# Reshaping an antibody against a Zooshikella glyoxalase-family protein

The surface covered by this antibody Fv is a helix and the loop that follows it, where exposed aliphatic side chains lie among charged ones. It belongs to a glyoxalase/bleomycin resistance/dioxygenase family protein from Zooshikella, and the sequence may represent just one domain. Every structure and binding outcome described here was computed, and none was measured.

Target: MNQPDFSLHHVALTCRNLEKQQQFYEKLGFNLQRRYSDAHCSIIHMLLGSFCLEMFVFTESASPILEPKPLAQHLKQPGWQHIALKVSDLLAAREWFINEHGLIPSEIQQGRTGIQYFFIQDPEENYVEIIQA

Starting design: VH: DVQLQESGPSLVKPSQTLSLTCSVTGDSSKVPSLSWIRKFPGNRLEYMGYVLEDGSSGYNPSLKSRISITRDTSKNQYYLDLNSVTTEDTATYYCANLAPYYWGQGTLVTVSA VL: DIVLTQSPATLSVTPGNSVSLSCRASQSVSEELHWYQQKSHESPRLLIKFASRLVSGIPSRFSGSGSGTDFTLSINSVETEDFGMYFCQQRYKDLWTFGGGTKLEIK

Modelled complex:
């Protein structure tokens, strides 16, 4: 039996404020590809190159009682963790986030695989990893 | 082109609250977050803290019980409140972007009886 | 807190000579060490970012080196306009801190 010809399409997340999420990822170079809206939900697809990020908001979303975890504790929680975006100059990117986004990224660290990285959080406190390969 | 300008009292009595305003004019998109920095008479610089675009703040631990940095988004104004001042709070106070590299001109505040 | 110790506190130099200013961090700041100049009656000006990257518009007689805990700002052939205060700043770990400064003065 032949394996199906899988290919990557998207990753998804549910949001509370789609407008703030869209604005944040637009500053990272994502472009709105598609939007859908009805009485129950809104959905957007945003592209960075071939990578598609699908974001939902539901009109009846309950506000869960969730406390954000520090990165180290978050990484130990089983499940999907974060997306990673690559840049050519990690120091310049970190300064760019500070100055053009007005946020404080994590410290630059070297991963166990030798890749340097830092983390930021989107407006809904999801972690986004920035790496230099 | 962006300009930052500090304003507030030049003389404050001990135990009072020092309150300063930073007004951002011109291309305010170049200052999405704002920091306060002070220079003491001995030329030492101290990063006091910041307020981010999302309204969250971070403060120097030595000041954390006495400092508040806030923003009024409708006015492009930022505020520094420093409670219970002493003569050791005499300094030139600057507002700046986060890094910083856009700086206000600075305002000298003297704390004296 | 990361403490930045600058030495010397004051450095007297004749224009045309070269100088080096030291900044030492109490713990590693990787390459997140930045240098500022402040002349009398002016706000600070960024000279060097990331230890060694010269900011656009700053004269090439300024250079920086170092990583981790030991950093140096060098001025080749000091000019009269270079006199003033020099500060290092770390942006590695929040909250960011400045060094105590080095005063560069004539003679």
């Amino acid at each position: 039996m032949n394996q199906p010809d899988f290919s990557l399409h998207h990753v998804a997340l549910t949001c509370r404020n789609l407008e703030k999420q869209q604005q944040f990822y637009e500053k990272l170079g994502f472009n709105l590809q598609r939007r859908y809206s009805d009485a129950h939900c809104s959905i957007i697809h945003m592209l960075l190159g071939s990578f598609c990020l699908e974001m939902f908001v539901f009109t009846e979303s309950a506000s869960p009682i969730l406390e954000p975890k520090p990165l180290a504790q978050h990484l130990k929680q089983p499940g999907w963790q974060h997306i990673a975006l690559k840049v050519s100059d990690l120091l310049a990117a970190r300064e760019w986030f500070i100055n053009e986004h007005g946020l404080i990224p994590s410290e630059i660290q070297q991963g166990r695989t030798g890749i340097q990285y830092f983390f930021i959080q989107d407006p809904e406190e999801n972690y986004v990893e920035i790496i230099q390969a | 082109d962006v300009q930052l300008q500090e304003s507030g009292p030049s003389l404050v009595k001990p135990s009072q609250t020092l309150s300063l305003t930073c007004s951002v004019t011109g291309d305010s998109s170049k200052v999405p977050s704002l920091s306060w920095i002070r220079k003491f008479p001995g030329n030492r610089l101290e990063y006091m803290g910041y307020v981010l675009e999302d309204g969250s703040s971070g403060y120097n631990p030595s000041l954390k019980s006495r400092i508040s940095i806030t923003r009024d988004t409708s006015k492009n104004q930022y505020y520094l409140d420093l409670n219970s001042v002493t003569t050791e709070d005499t300094a030139t106070y600057y507002c700046a972007n986060l890094a910083p590299y856009y700086w206000g001109q600075g305002t000298l505040v003297t704390v004296s009886a | 807190d990361i403490v930045l110790t600058q030495s010397p506190a004051t450095l007297s130099v004749t224009p045309g000579n070269s100088v080096s200013l030291s900044c030492r961090a109490s713990q590693s700041v990787s390459e997140e060490l930045h240098w500022y100049q402040q002349k009398s009656h002016e706000s600070p000006r960024l000279l060097i970012k990331f230890a060694s990257r010269l900011v656009s518009g700053i004269p090439s007689r300024f250079s920086g080196s170092g990583s981790g805990t030991d950093f140096t700002l060098s001025i080749n052939s000091v000019e009269t306009e270079d006199f003033g205060m020099y500060f290092c700043q770390q942006r590695y770990k929040d909250l960011w801190t400045f060094g105590g400064g080095t005063k560069l003065e004539i003679k």

Binder residues carry H: or L: for the heavy or light chain, and target residues have no prefix. Numbering is sequential along each chain and follows no antibody scheme.

In the starting model, the light chain covered Leu91, Arg94 and Glu95 on the helix, while the heavy chain reached the loop from Gly102 to Ile104. The two chains met over Ile98. Each round modified the best design so far and was judged against it.

## Round 1

H:Glu53Tyr + H:Ser56Lys altered CDR-H2, where the glutamate only grazed His101 and Gly102 and the serine made no lasting contact. Predicted binding was stronger, and both substitutions were kept.

The tyrosine lay against Leu103, and the lysine formed a salt bridge with Glu125. Either the added nonpolar contact or the charge pairing could have helped, since they were not tested separately.

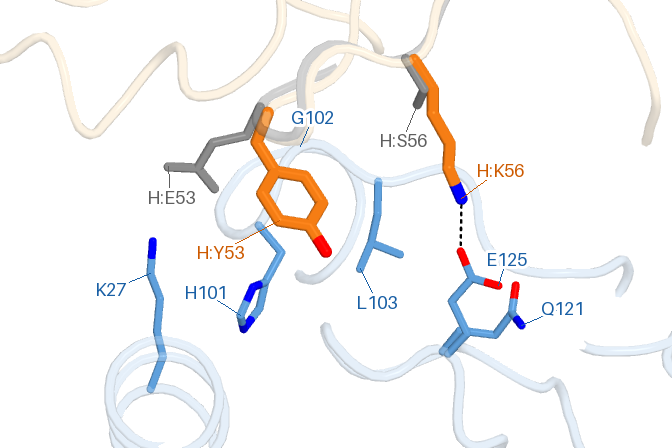
H:Glu53Tyr + H:Ser56Lys near target His101, Gly102, Leu103 and Glu125, with old side chains in gray, new ones in orange and target residues in blue. In every panel, a dashed line is a polar contact in that particular model; the text counts only contacts that most of the models share.

## Round 2

Next came H:Ser33Leu + L:Phe50Trp. The CDR-H1 serine touched Gly102 and hydrogen-bonded to its backbone, while the CDR-L2 phenylalanine rested on Leu91 and Glu95. The pair was predicted to impair binding severely and was dropped.

No reliable complex emerged. Both replacements are larger, so crowding is plausible at either site.

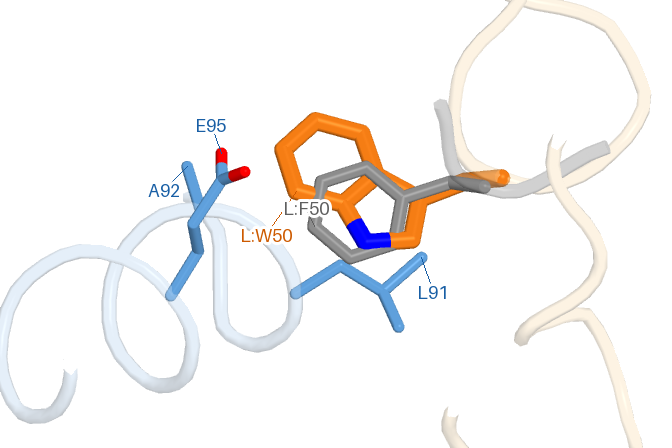
L:Phe50Trp beside target Leu91, Ala92 and Glu95.

## Round 3

H:Ser29Tyr + H:Leu98Trp replaced a CDR-H1 serine with no stable contact and a CDR-H3 leucine lying against Ile98 and Gly102. Predicted binding was much weaker, and neither was retained.

The antibody could not be placed with confidence. Tryptophan may be too bulky for the junction of helix and loop, although the tyrosine could also have been responsible.

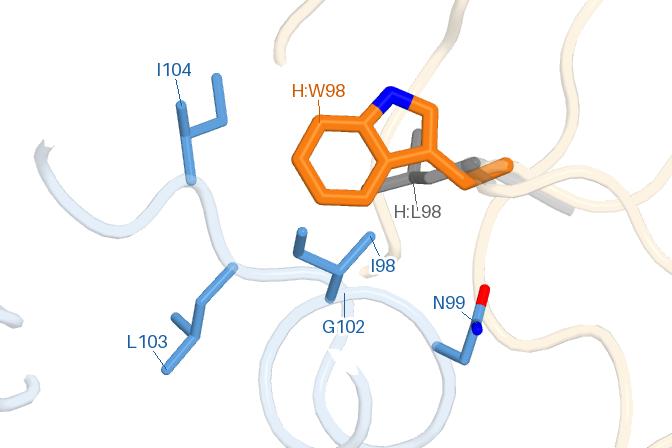
H:Leu98Trp among target Ile98, Asn99, Gly102, Leu103 and Ile104.

## Round 4

L:Arg91Asn shortened a CDR-L3 residue that made a backbone hydrogen bond with Arg94 and a salt bridge with Glu95. Predicted binding was sharply reduced, so the arginine stayed.

The binding mode became uncertain. Asparagine lacks arginine's reach and charge, which suggests that this version of the design relied on the bridge to Glu95.

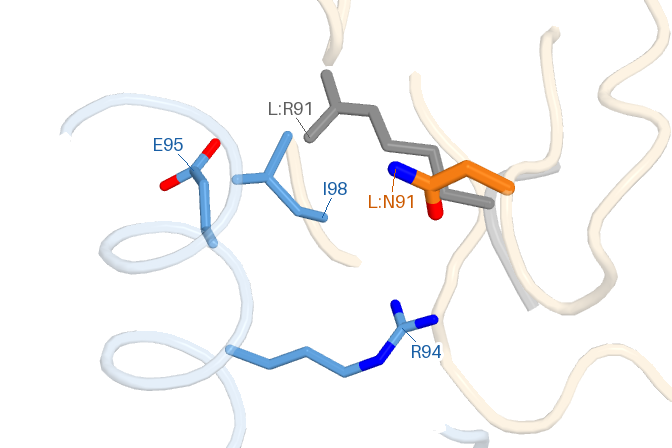
L:Arg91Asn laid onto the earlier design's pose, near target Arg94, Glu95 and Ile98.

## Round 5

L:Arg53Thr + L:Arg91Asn combined the same substitution with one in CDR-L2, where L:Arg53 paired with Asp89 and touched Leu91. Again predicted binding was far weaker, and the variant was discarded.

There was no dependable pose. Two positive charges facing acidic residues had gone, but the asparagine alone had already been damaging, so the threonine's effect cannot be read.

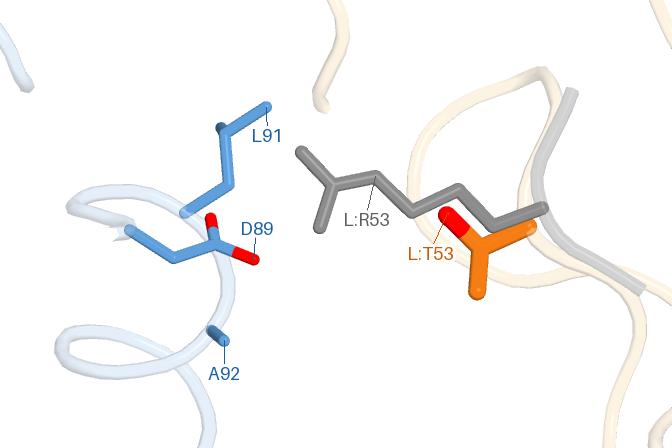
L:Arg53Thr laid onto the earlier design's pose, near target Asp89, Leu91 and Ala92.

## Round 6

In CDR-L3, L:Lys93His exchanged a lysine that leaned against Glu107. It was predicted to impair binding greatly and was not kept.

The model gave no trustworthy placement. A flexible, positive side chain probably suits this acidic neighbor better than a short, mostly neutral ring, though the lysine had shown no salt bridge.

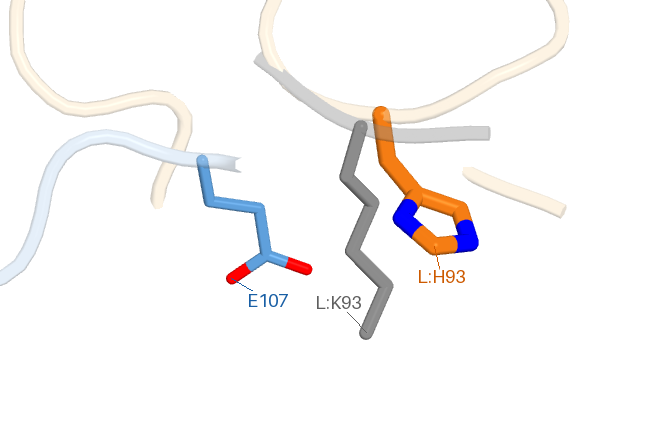
L:Lys93His laid onto the earlier design's pose, beside target Glu107.

## Round 7

H:Ser29Asn revisited the CDR-H1 serine that had no persistent contact. Predicted binding was essentially unchanged, and the serine remained.

The asparagine found no partner either, as might be expected for a modest polar swap away from the interface.

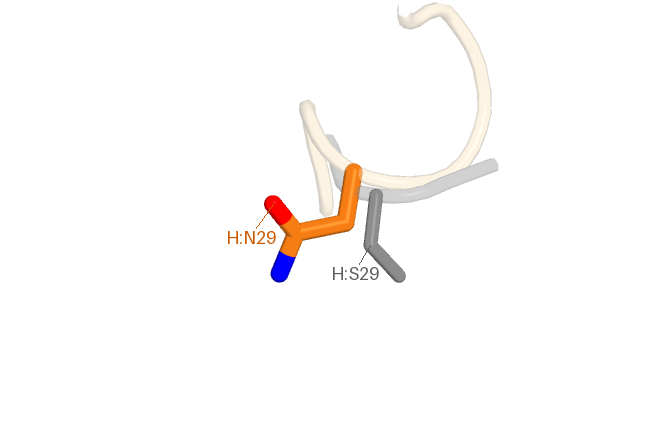
H:Ser29Asn, with no target residue close enough to be drawn.

## Round 8

H:Leu34Ala trimmed another CDR-H1 residue that did not engage the target. Predicted binding was improved, and the alanine was carried forward.

It too made no steady contact, so the contacts do not explain the gain. An indirect effect on how the loop sits is possible.

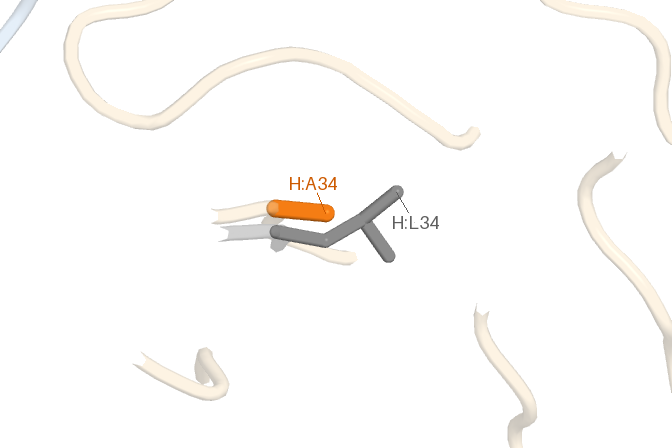
H:Leu34Ala, with no target residue near enough to show.

## Round 9

L:Phe50Arg put a charged chain in place of the ring resting on Leu91 and Glu95. Predicted binding was much weaker, and the phenylalanine stayed.

The arginine still touched Leu91 and made a salt bridge with Glu95. However, H:Leu98 lost Ile98, and L:Arg53 lost its bridge to Asp89. The new ion pair apparently did not compensate for the missing ring and the disturbed fit.

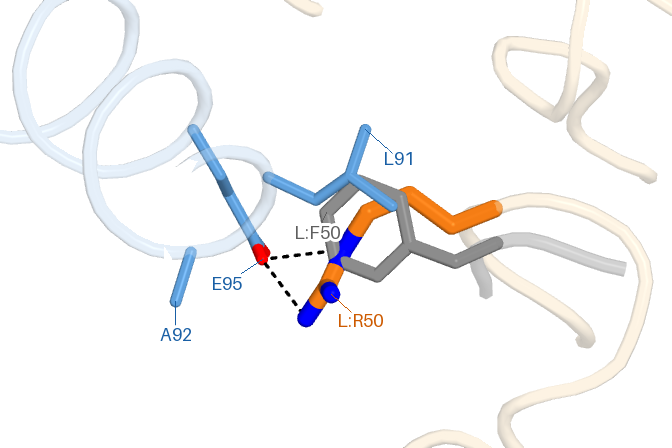
L:Phe50Arg beside target Leu91, Ala92 and Glu95.

## Round 10

L:Phe50Lys replaced the same ring over Leu91 and Glu95. Predicted binding was again greatly reduced, and the variant was set aside.

This time no convincing complex formed. Together with the arginine result, this suggests that a flat, nonpolar face serves better here than a positive charge, despite the nearby glutamate.

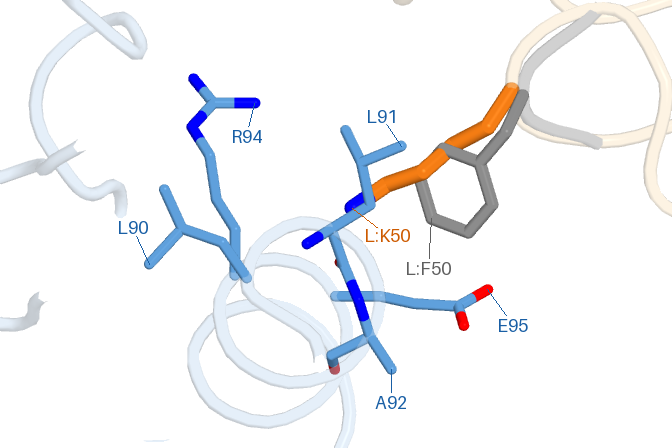
L:Phe50Lys laid onto the earlier design's pose, near target Leu91, Arg94 and Glu95.

## Round 11

L:Glu31Gln neutralized a CDR-L1 side chain that sat against Leu91. The substitution was predicted to improve binding and joined the best design so far.

Glutamine kept the same contact. A neutral amide is probably less costly than a carboxylate to shield from water against a leucine.

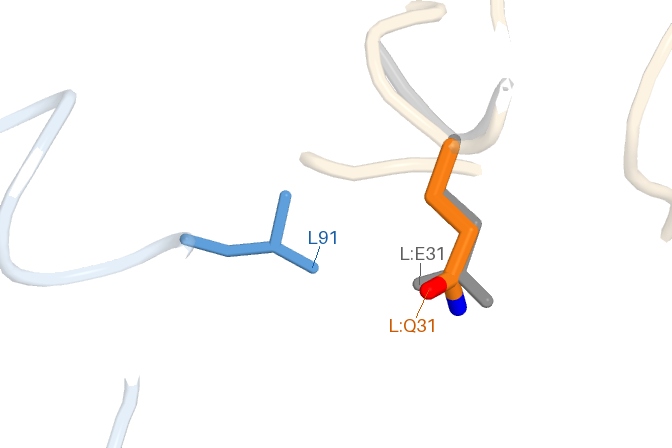
L:Glu31Gln against target Leu91.

## Round 12

H:Ser33Ala + L:Arg91Asn changed both chains. The serine still touched and hydrogen-bonded to Gly102, while the arginine now showed only its backbone hydrogen bond with Arg94. Predicted binding was stronger, and both were kept.

The alanine stayed against Gly102 without the hydrogen bond, and the asparagine preserved the backbone bond. H:Asn97 gained a hydrogen bond to Asn99, and H:Leu98 reached Leu103 and Ile104, while H:Leu52 left Leu103.

Unlike in rounds 4 and 5, the arginine had no salt bridge to Glu95 to lose, which may be why it could now be replaced. The smaller side chains may have let CDR-H3 settle closer, but neither can be credited alone.

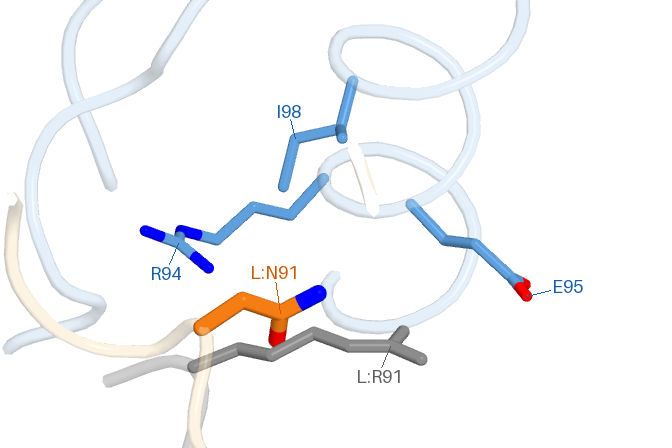
L:Arg91Asn near target Arg94, Glu95 and Ile98.

## Round 13

L:Asp94Lys reversed the charge of a CDR-L3 residue touching Ile104. Predicted binding was about the same, so the aspartate remained.

The lysine also touched Ile104. H:Leu52 regained Leu103, while H:Asn97 lost its bond to Asn99. Charge seems to matter little at this position.

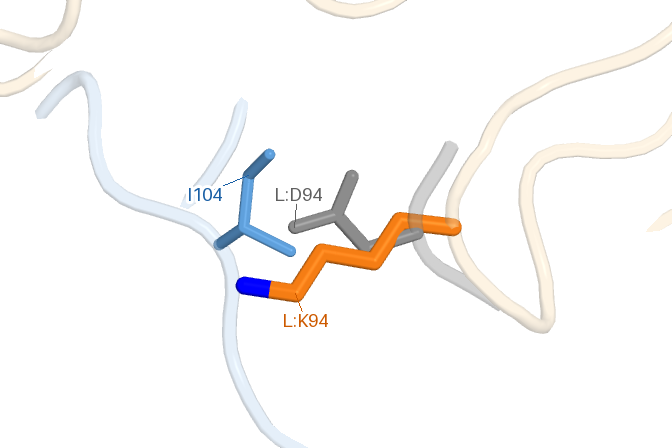
L:Asp94Lys beside target Ile104.

## Round 14

H:Leu98Gly + L:Asn91His replaced the leucine spanning Ile98, Gly102, Leu103 and Ile104, and the asparagine whose backbone bonded to Arg94. The combination was predicted to impair binding heavily and was dropped.

The glycine only brushed Ile98 and Asn99. The histidine kept the backbone bond, hydrogen-bonded to Glu95 and pressed against Glu95 and Ile98. Other contacts shifted too: H:Ala99 gained a backbone bond to Asn99, but L:Lys49 lost its bridge to Glu95 and L:Asp94 left Ile104. Removing the central hydrophobic side chain is the likeliest cause, although the histidine may have contributed.

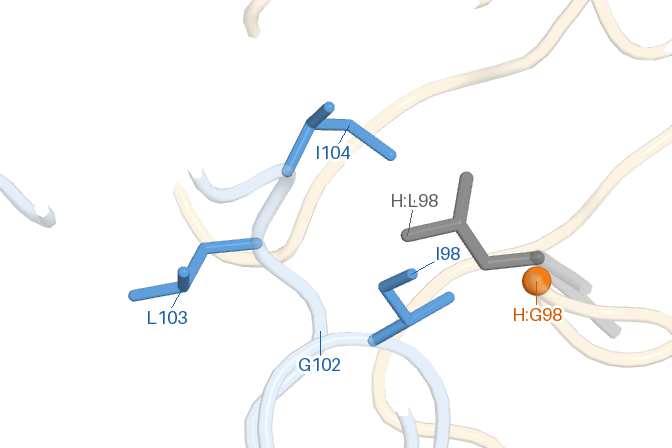
H:Leu98Gly among target Ile98, Gly102, Leu103 and Ile104.

## Round 15

L:Glu32Leu exchanged the CDR-L1 glutamate that lay along Arg94 and formed a salt bridge with it. Predicted binding was effectively unchanged, and the glutamate stayed.

The leucine contacted Leu91, Arg94 and Ile108, so nonpolar packing appears to have roughly offset the lost ion pair.

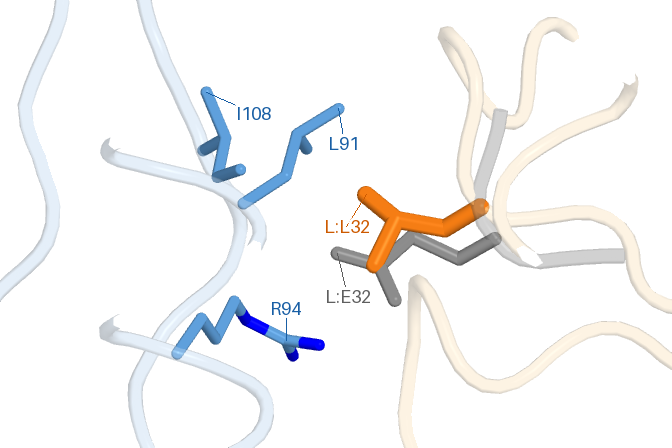
L:Glu32Leu among target Leu91, Arg94 and Ile108.

## Round 16

L:Ser30Ile + L:Asp94Lys changed a CDR-L1 serine with no regular contact and the aspartate beside Ile104. Predicted binding held level, and neither was adopted.

The isoleucine reached Ile108 and the lysine touched Ile104, but L:Glu32 no longer packed along Arg94. The small gain and loss may have cancelled.

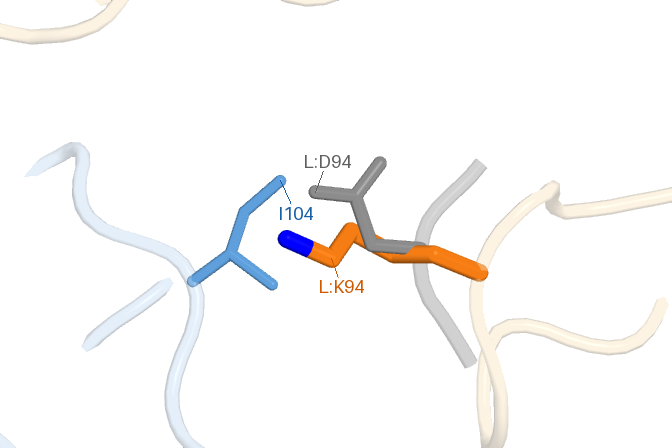
L:Asp94Lys next to target Ile104.

## The resulting design

The best design overall came from round 12 and carried H:Ser33Ala + H:Leu34Ala + H:Glu53Tyr + H:Ser56Lys + L:Glu31Gln + L:Arg91Asn. Its predicted binding was far stronger than that of the starting design, with a confidently modelled interface. H:Tyr53 now lay along His101, Gly102 and Leu103 and shared a backbone hydrogen bond with Gly102, whereas the bridge from H:Lys56 to Glu125 was no longer evident.

Final design: VH: DVQLQESGPSLVKPSQTLSLTCSVTGDSSKVPAASWIRKFPGNRLEYMGYVLYDGKSGYNPSLKSRISITRDTSKNQYYLDLNSVTTEDTATYYCANLAPYYWGQGTLVTVSA VL: DIVLTQSPATLSVTPGNSVSLSCRASQSVSQELHWYQQKSHESPRLLIKFASRLVSGIPSRFSGSGSGTDFTLSINSVETEDFGMYFCQQNYKDLWTFGGGTKLEIK

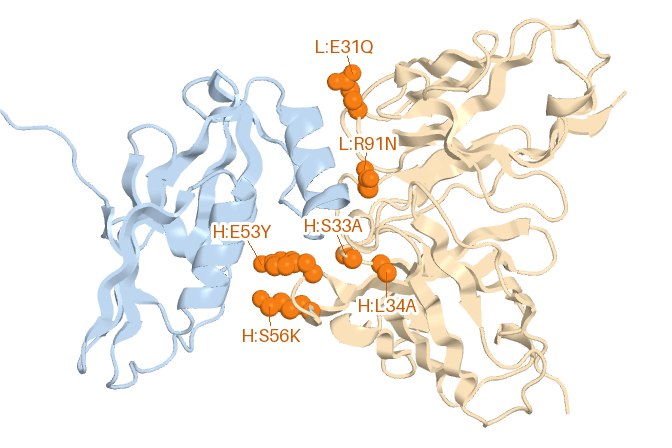
The whole final complex, with the target in pale blue, the binder in pale orange and side chains that differ from the start as orange spheres.

## What this target wants

The predictions favor nonpolar cover over Ile98 and the Gly102 to Ile104 loop. Leucine suited H:98, supported by H:Tyr50, H:Leu52, H:Tyr53 and L:Trp96, with a small residue at H:33 against Gly102. Paired changes that put glycine or tryptophan at H:98, or leucine at H:33, fared poorly.

On the helix, the models favor phenylalanine at L:50 and neutral glutamine at L:31 against Leu91. Polar partners completed the modelled interface, with L:Lys49 and H:Tyr101 at Glu95, H:Asn97 at Asn99, and the backbones of L:91 and L:92 at Arg94. Lysine was preferred to histidine at L:93 beside Glu107. L:32 accepted glutamate or leucine, and L:94 accepted either charge.

The predictions argue against trading the L:50 ring for a positive charge, and against removing the arginine at L:91 while it still bridges to Glu95. Extra contact with Ile108 brought no net predicted gain.